The target is a homing endonuclease LAGLIDADG domain-containing protein, and the binder is a 92-residue minibinder.

Target sequence: MLSEDYIIGLVDGEGSFYVRLNEDIRRRNKVELKFSVKLRHQDKEILEELQKSFGCGKIYLQKDRRPNHTDCYRFEVNNKKDIAEKVIPFFEKNPPKIQSRKKDFDLFKQIADLSQMTELNMEKINLLKQEMHWGLAVYGKTVRTVGNQ

Starting binder sequence: HKKREFERLLEELERAIEEGDYELAKELLNRIRDLADEEEPSDIVEDMFNVIDHMSFLAKQIEKSGGDEELKEKFREALEVFRALLEELFPN

Computed backbone of the complex, before any changes:
Amino acid sequence: MLSEDYIIGLVDGEGSFYVRLNEDIRRRNKVELKFSVKLRHQDKEILEELQKSFGCGKIYLQKDRRPNHTDCYRFEVNNKKDIAEKVIPFFEKNPPKIQSRKKDFDLFKQIADLSQMTELNMEKINLLKQEMHWGLAVYGKTVRTVGNQ
Amino acid sequence: HKKREFERLLEELERAIEEGDYELAKELLNRIRDLADEEEPSDIVEDMFNVIDHMSFLAKQIEKSGGDEELKEKFREALEVFRALLEELFPN
């Protein structure tokens, strides 16, 4: 099993706290939460140890269609019970050290807490989502949310 | 093919925002989300959903403002990012 300090370092570099919203009035699952770590194909064993350390999650092959890119494996936790009971408690005790990662975790936790309430405050959840860092450097561009910056 | 269907929906979405048809824009964003749901999970697809969520937020802000041009420019910027993600997802 991996040490807590190792997991913190790995997540600082390779971790993702992900939120997806679905505002279609017919959807029951309006907020999707995911914690993930992606590593190169040859490092799959590290993801298997991560899975043992959390006691949850699944590992998937992610094929890369781009030339000169290696396939990767992803460790993912995407059910709300495991996120609330295993992922969030770990990072509450062991916060990410890189500030952007810590901010994303703090926002992820707030959204997760709100998503467990009987009545969903989708407006507040959306505002929190817009504060999360989601920039993609395409041609050197980064897109910022209106709600935060 | 899916790339062309995405491109058609994005064109309609851009026109809806420019013409102030915000209910159509919201419906088109739901259709774009449904189309993206057909793809295998990946970091590209996650980024696409982040941009869709951002465009949905912007569309609501544009509607509330009565068509604010600065917000429309941010929307156009998000569309450019989405189009770049499409090229990564379907590179040939």
């Amino acid at each position: 099993m991996l040490s807590e300090d190792y997991i913190i370092g790995l997540v600082d570099g390779e971790g993702s706290f992900y939120v997806r919203l679905n505002e279609d009035i017919r959807r029951r699952n309006k907020v999707e939460l995911k914690f993930s770590v992606k590593l190169r194909h040859q490092d799959k064993e590290i993801l298997e140890e991560l899975q043992k350390s959390f006691g949850c999650g699944k590992i998937y092959l992610q094929k890369d269609r781009r030339p000169n890119h290696t396939d990767c494996y992803r460790f993912e936790v995407n059910n709300k019970k495991d996120i609330a009971e295993k992922v969030i408690p770990f990072f509450e005790k062991n916060p990410p050290k890189i500030q952007s990662r810590k901010k994303d975790f703090d926002l992820f936790k707030q959204i997760a807490d709100l998503s467990q309430m009987t009545e969903l405050n989708m407006e507040k959840i959306n505002l929190l989502k817009q504060e999360m860092h989601w920039g993609l450097a395409v041609y050197g561009k980064t897109v910022r949310t209106v709600g935060n910056q | 093919h899916k790339k062309r269907e995405f491109e058609r929906l994005l064109e309609e979405l851009e026109r809806a925002i420019e013409e102030g048809d915000y209910e159509l824009a919201k419906e088109l964003l739901n259709r774009i989300r449904d189309l993206a749901d057909e793809e295998e999970p990946s970091d590209i697809v996650e980024d696409m959903f982040n941009v869709i969520d951002h465009m949905s937020f912007l569309a609501k802000q544009i509607e509330k403002s009565g068509g604010d041009e600065e917000l429309k420019e941010k929307f156009r910027e998000a569309l450019e990012v989405f189009r770049a993600l499409l090229e990564e997802l379907f590179p040939n």

The structures, contacts and binding effects described here are all computed predictions; none has been measured.

The first mutant carries two edits, F49L in helix 3 and L89F in helix 4, and is predicted to weaken binding. In the template, binder F49 lies against target R20, and the backbone of L89 hydrogen-bonds to target R65. L49 still rests on R20, while F89 covers R65 but gives up the backbone bond. Binder R33 also loses its hydrogen bond to the backbone of target L21. Losing the aromatic ring beside R20 may contribute, though the pair cannot be separated. The template stays as it is.

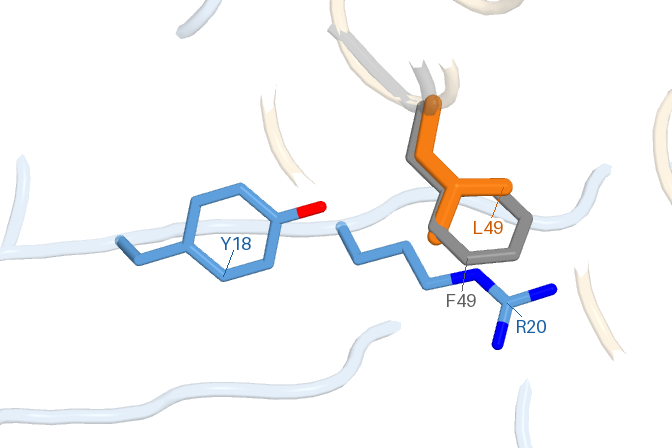
Close-up of F49L with target Y18 and R20, the old side chain in gray, the new one in orange and the target's residues in blue. Only one of the repeated predictions is pictured each time, with dashes for its possible hydrogen bonds; only those that persist from model to model count as bonds in the text.

The next mutant combines D53N and H54R, neighbours in helix 3, and the pair is predicted to boost binding. D53 forms a salt bridge with target K129 and a hydrogen bond to the backbone of target L21. N53 gives up both, still touches K129, and hydrogen-bonds to target N126 and Q130. R54 keeps the hydrogen bond to Q130 and the contact with target W134 that H54 makes, but leaves V143. The binder also shifts on the target, and E46 now pairs with R20 instead of R74. An uncharged amide probably suits the polar N126 and Q130, but the shift and the second edit blur the cause. Both edits enter the template.

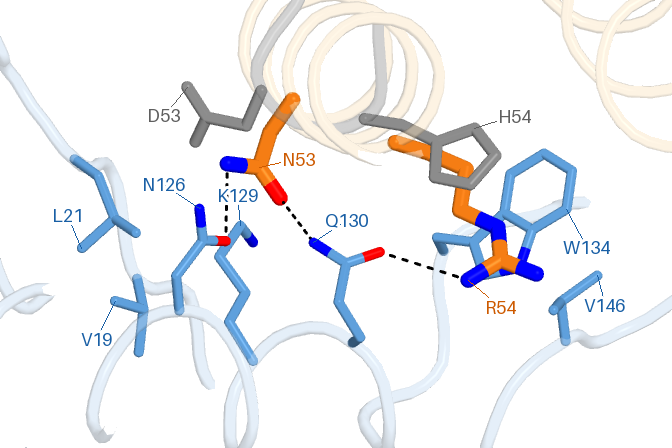
Close-up of D53N and H54R with target V19, L21, N126, K129, Q130, W134 and V146.

Four edits come together in the next mutant: P41V in a loop, D43G at the start of helix 3, L89I in helix 4 and F90Y in the loop after it. A large predicted loss follows. D43 has been pairing with target K38 and hydrogen-bonding to target Q62, and G43 keeps only a slight touch on Q62. V41 swaps a backbone hydrogen bond to R74 for contact with R65, and I89 and Y90 both loosen their hold on R65. Glycine has no side chain to answer the lysine's charge, which is a likely part of the loss, but four edits and a shifted pose prevent a firm assignment. The template is unchanged.

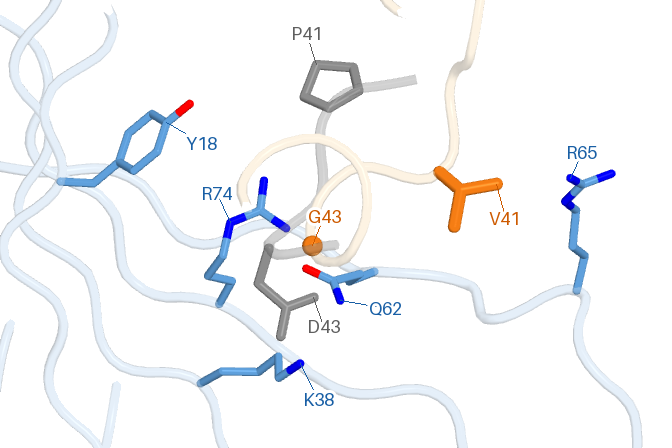
Close-up of D43G and P41V with target Y18, K38, Q62, R65 and R74.

F49H, a single edit in helix 3, is predicted to leave binding about the same. The histidine rests on target R20 just as the phenylalanine does, and elsewhere binder L85 gains contact with target L136. Histidine is smaller and more polar but still aromatic, which may be why it serves equally well here. The template keeps F49.

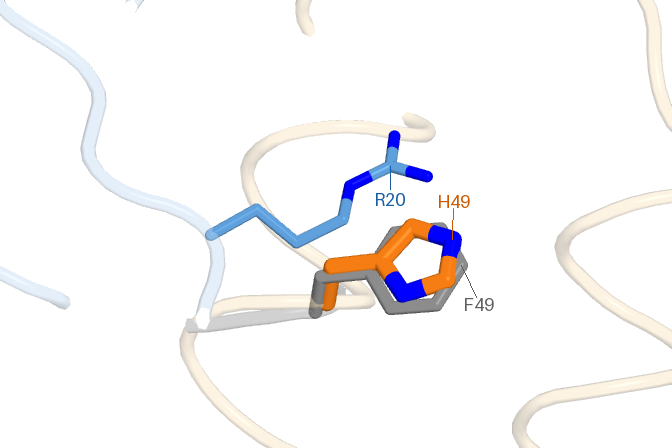
Close-up of F49H with target R20.

With F57W in helix 3 and E80F in helix 4, the next mutant is predicted to diminish binding. F57 sits against target L127 and Q130, whereas W57 keeps only Q130. Position 80 has no steady target contact before or after. Around them, N53 loses its contact with K129, P41 loses its backbone bond to R74, and E46 trades R20 for R74, which brings it close to the like-charged target E76. The larger tryptophan may fit this site less well, although E80F cannot be ruled out as a contributor. Neither edit is kept.

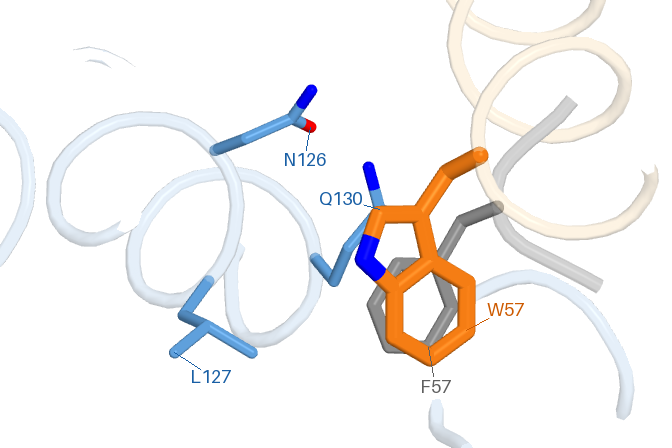
Close-up of F57W with target N126, L127 and Q130.

D43W, made alone at the start of helix 3, brings a large predicted loss. The new ring covers target K38, Q62 and R74, and the backbone bond to Q62 survives. What disappears is the salt bridge with K38 and the side chain's own hydrogen bond to Q62; farther along the helix, N50 also leaves W134. Tryptophan carries no negative charge, so the added surface apparently does not make up for the lost pairing with lysine. D43 remains in the template.

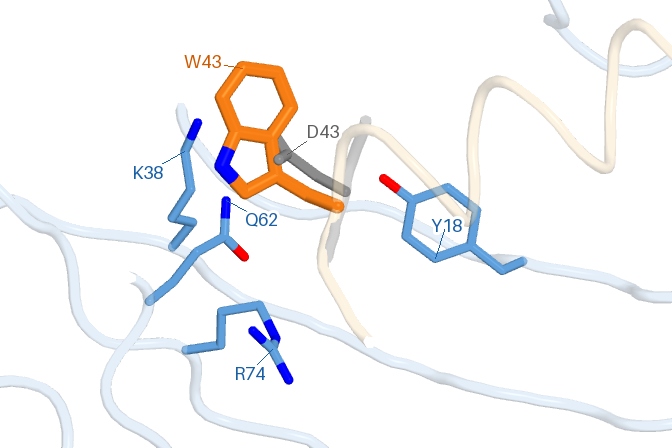
Close-up of D43W with target Y18, K38, Q62 and R74.

R54L in helix 3 is joined by L89D in helix 4, and this mutant is predicted to weaken binding by a wide margin. R54 hydrogen-bonds to target Q130 and lies on W134; L54 abandons both for V146. D89, by contrast, keeps the backbone bond to R65 and adds a salt bridge with it. D43 and N53 also lose hydrogen bonds, to Q62 and N126 respectively. Leucine cannot form the polar contact with Q130, a plausible source of the loss, and the new salt bridge does not rescue the combination. The template stands.

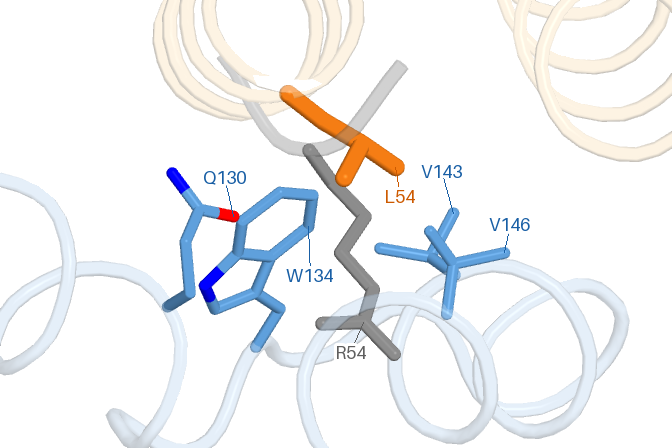
Close-up of R54L with target Q130, W134, V143 and V146.

Another four-edit mutant carries E46T in helix 3, E80K and L89R in helix 4, and F90N in the following loop. It is predicted to diminish binding strongly. E46 touches target Y18 and K34 and forms salt bridges with R20 and K34, of which T46 retains only the contact with Y18. R89 and N90 both lose their contacts with R65, while K80 merely grazes Y139. The salt bridge from E39 to R65 goes as well. Threonine has no charge to offer R20 or K34, which probably hurts, but the other edits share the result. None is carried forward.

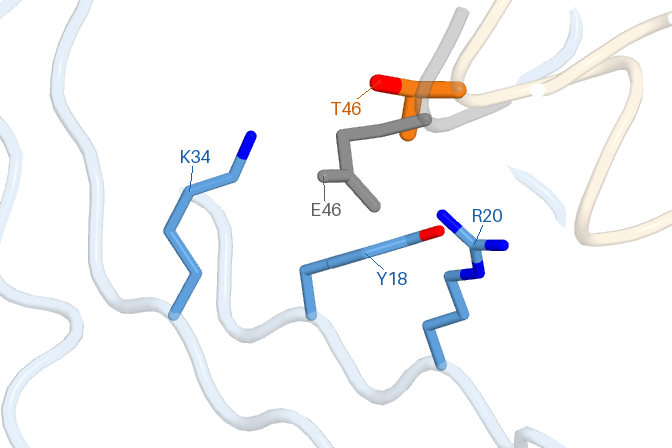
Close-up of E46T with target Y18, R20 and K34.

E88Q, a lone edit in helix 4, produces no clear predicted change. E88 only grazes target R66 in this template, and Q88 does the same while also brushing R144. With so light a contact, there may be little for the lost charge to cost. The template retains E88.

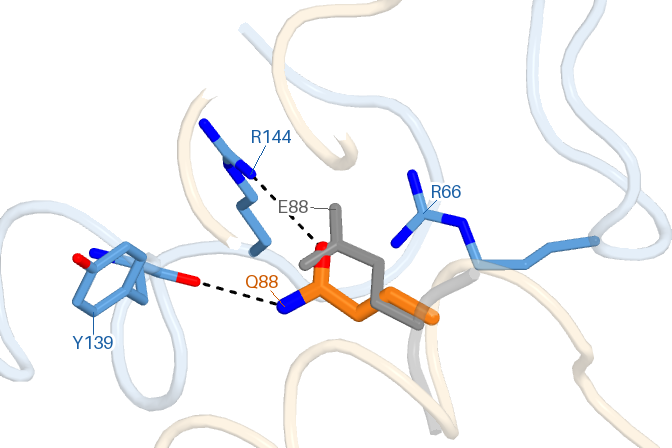
Close-up of E88Q with target R66, Y139 and R144.

The next mutant has L24R in helix 2 and D47N, R54Y and E63K in helix 3; a predicted loss results. Positions 24 and 63 have no steady target contact in either version. N47 moves from a slight touch on Y18 to firmer contact with V138. Y54 no longer hydrogen-bonds to Q130 and only skims Q130 and W134, and N53 loses its bond to N126. The weakened hold at position 54 may matter most, but nothing here isolates it. The template does not change.

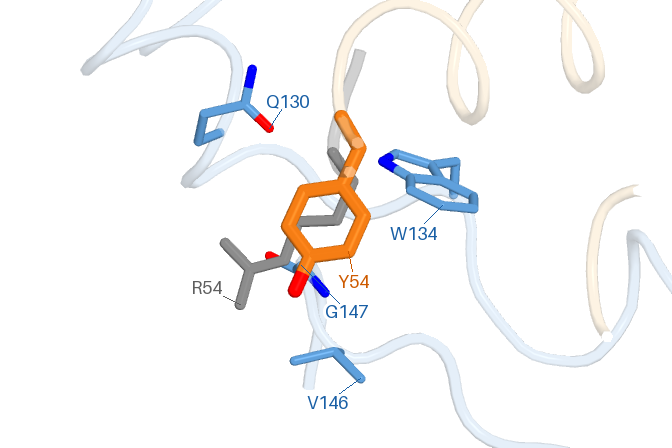
Close-up of R54Y with target Q130, W134, V146 and G147.

R33M, a single edit in helix 2, is predicted to strengthen binding. R33 has no steady contact in this template, whereas M33 lies against target R20. Nearby, N30 now touches target D24, and N53 turns from N126 and Q130 to the backbone of L21. E46 loses its salt bridge with R20. Removing a positive charge from the neighbourhood of a target arginine is a reasonable explanation for the gain. M33 joins the template.

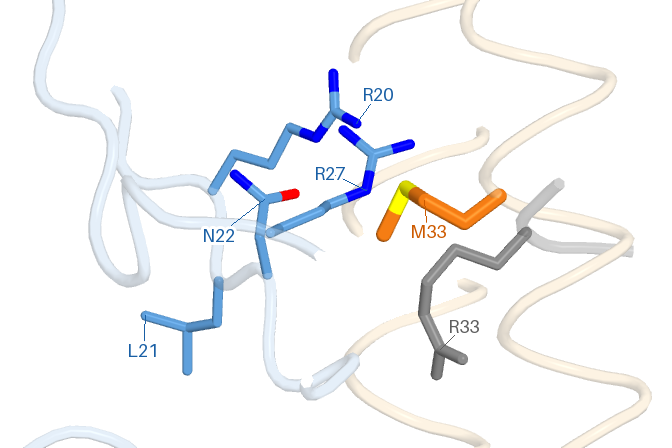
Close-up of R33M with target R20, L21, N22 and R27.

P41Y in the loop and D43E at the start of helix 3 together leave predicted binding about level. Y41 settles on target Q62 and R74, which P41 hardly reaches. E43 keeps the salt bridge with K38 but loses the one with R74. Contacts from E39 to R65, S42 to Q62 and V51 to W134 also vanish. Glutamate preserves the negative charge facing K38, which may help the mutant hold its level. The template keeps P41 and D43.

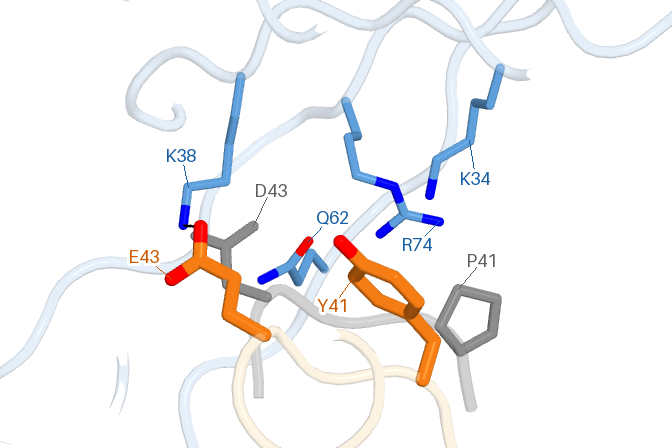
Close-up of D43E and P41Y with target K34, K38, Q62 and R74.

F57A, alone in helix 3, gives a large predicted loss. F57 covers target N126, L127 and Q130. With alanine in its place, the binder no longer settles into a reliable modelled position on the target, so its new contacts cannot be read. Alanine is far smaller and leaves most of that surface uncovered, a likely reason for the failure. F57 stays.

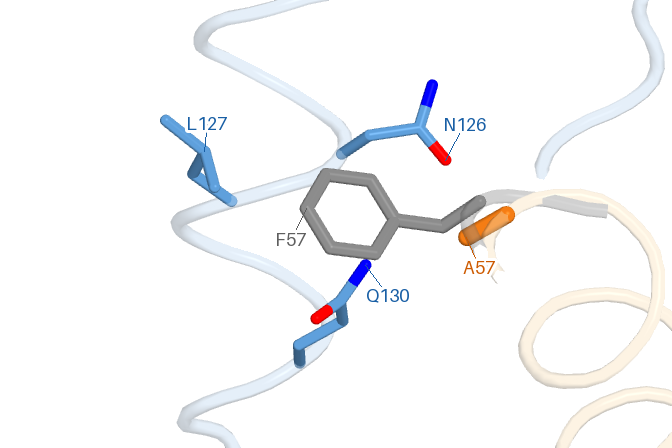
Close-up of F57A with target N126, L127 and Q130.

The next mutant brings H1N at the start of the chain, N30F in helix 2, and I44L and D47E in helix 3. Together they are predicted to boost binding. Position 1 has no steady target contact before or after. N30 touches only D24, while F30 spreads over D24, R26 and R27. L44 gives up the contact I44 makes with R66, and E47 exchanges V138 for light touches on Y18, H133, W134 and G135. Binder E27 gains a salt bridge with R26, and V81 gains contact with W134. The broader cover from phenylalanine is a plausible contributor, but no variant separates the four. All four edits enter the template.

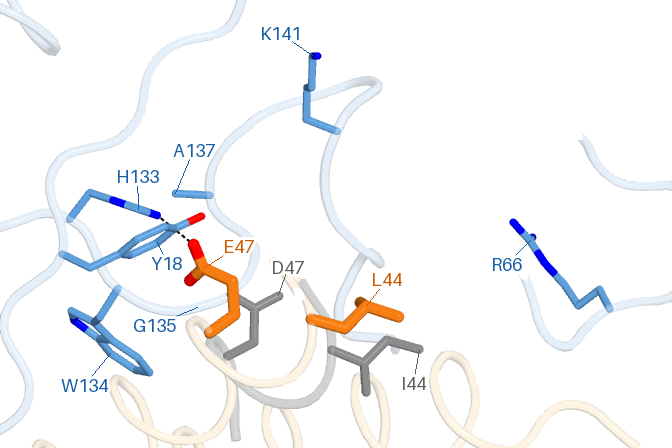
Close-up of D47E and I44L with target Y18, R66, H133, W134, G135, A137 and K141.

The last mutant combines E39W in a loop with A78Y, L85V and E88M in helix 4, and it is predicted to weaken binding. E39 and E88 form salt bridges with target R65 and R66. W39 has no steady contact, and M88 turns to Y139. Y78 stays on W134 as A78 does, and position 85 remains without steady contact. R54 gains hydrogen bonds to the backbone of Q130 and M132, yet M33 leaves R20 and L89 loses its backbone bond to R65. Giving up two negative charges that face arginines probably costs more than these gains return. The template is left as it was.

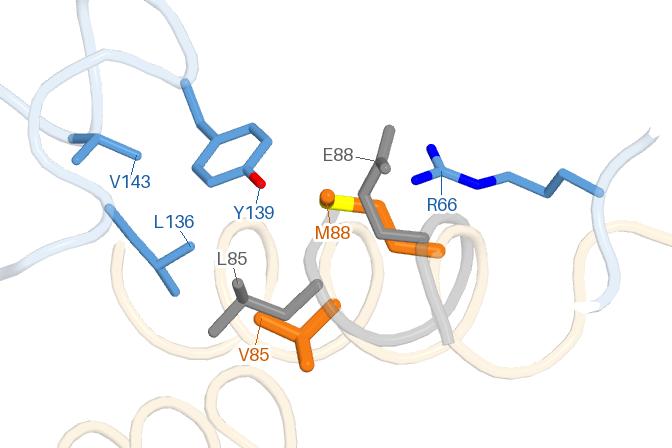
Close-up of E88M and L85V with target R66, L136, Y139 and V143.

The overall best design is therefore the template with D53N, H54R, R33M, H1N, N30F, I44L and D47E, a large predicted gain over the starting binder.

Final binder sequence: NKKREFERLLEELERAIEEGDYELAKELLFRIMDLADEEEPSDLVEEMFNVINRMSFLAKQIEKSGGDEELKEKFREALEVFRALLEELFPN

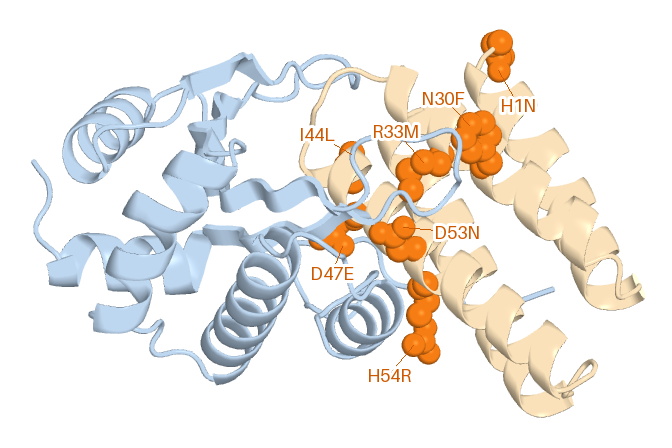
The whole final complex, with the target in pale blue, the binder in pale orange and the side chains that differ from the start as orange spheres.

This target presents many positive charges, and the predictions favor a binder that meets them with acids. The clearest case is position 43: aspartate pairs with K38, tryptophan alone is costly, and glutamate is tolerated alongside P41Y. Acids at 46, facing K34, and at 39, facing R65, also look worth keeping, though their replacements were tested only in combinations. E88 is less certain, since glutamine alone changes little.

Position 57 needs a large nonpolar side chain against L127 and Q130. Phenylalanine is the best supported, alanine fails, and tryptophan is doubtful. At 49, an aromatic ring over R20 is favored, with phenylalanine and histidine about equal. Methionine at 33 suits the same arginine better than another positive charge does, and phenylalanine at 30 may extend cover over R26 and R27.

Near Q130 and W134, asparagine at 53 and arginine at 54 are favored as a pair, while leucine and tyrosine at 54 appear only in weaker combinations. Leucine at 89 is the safest choice by R65, but its replacements were never tested alone. Above all, the predictions advise against trading a well-placed charge for bulk, or emptying the pocket-facing side of helix 3 at F57.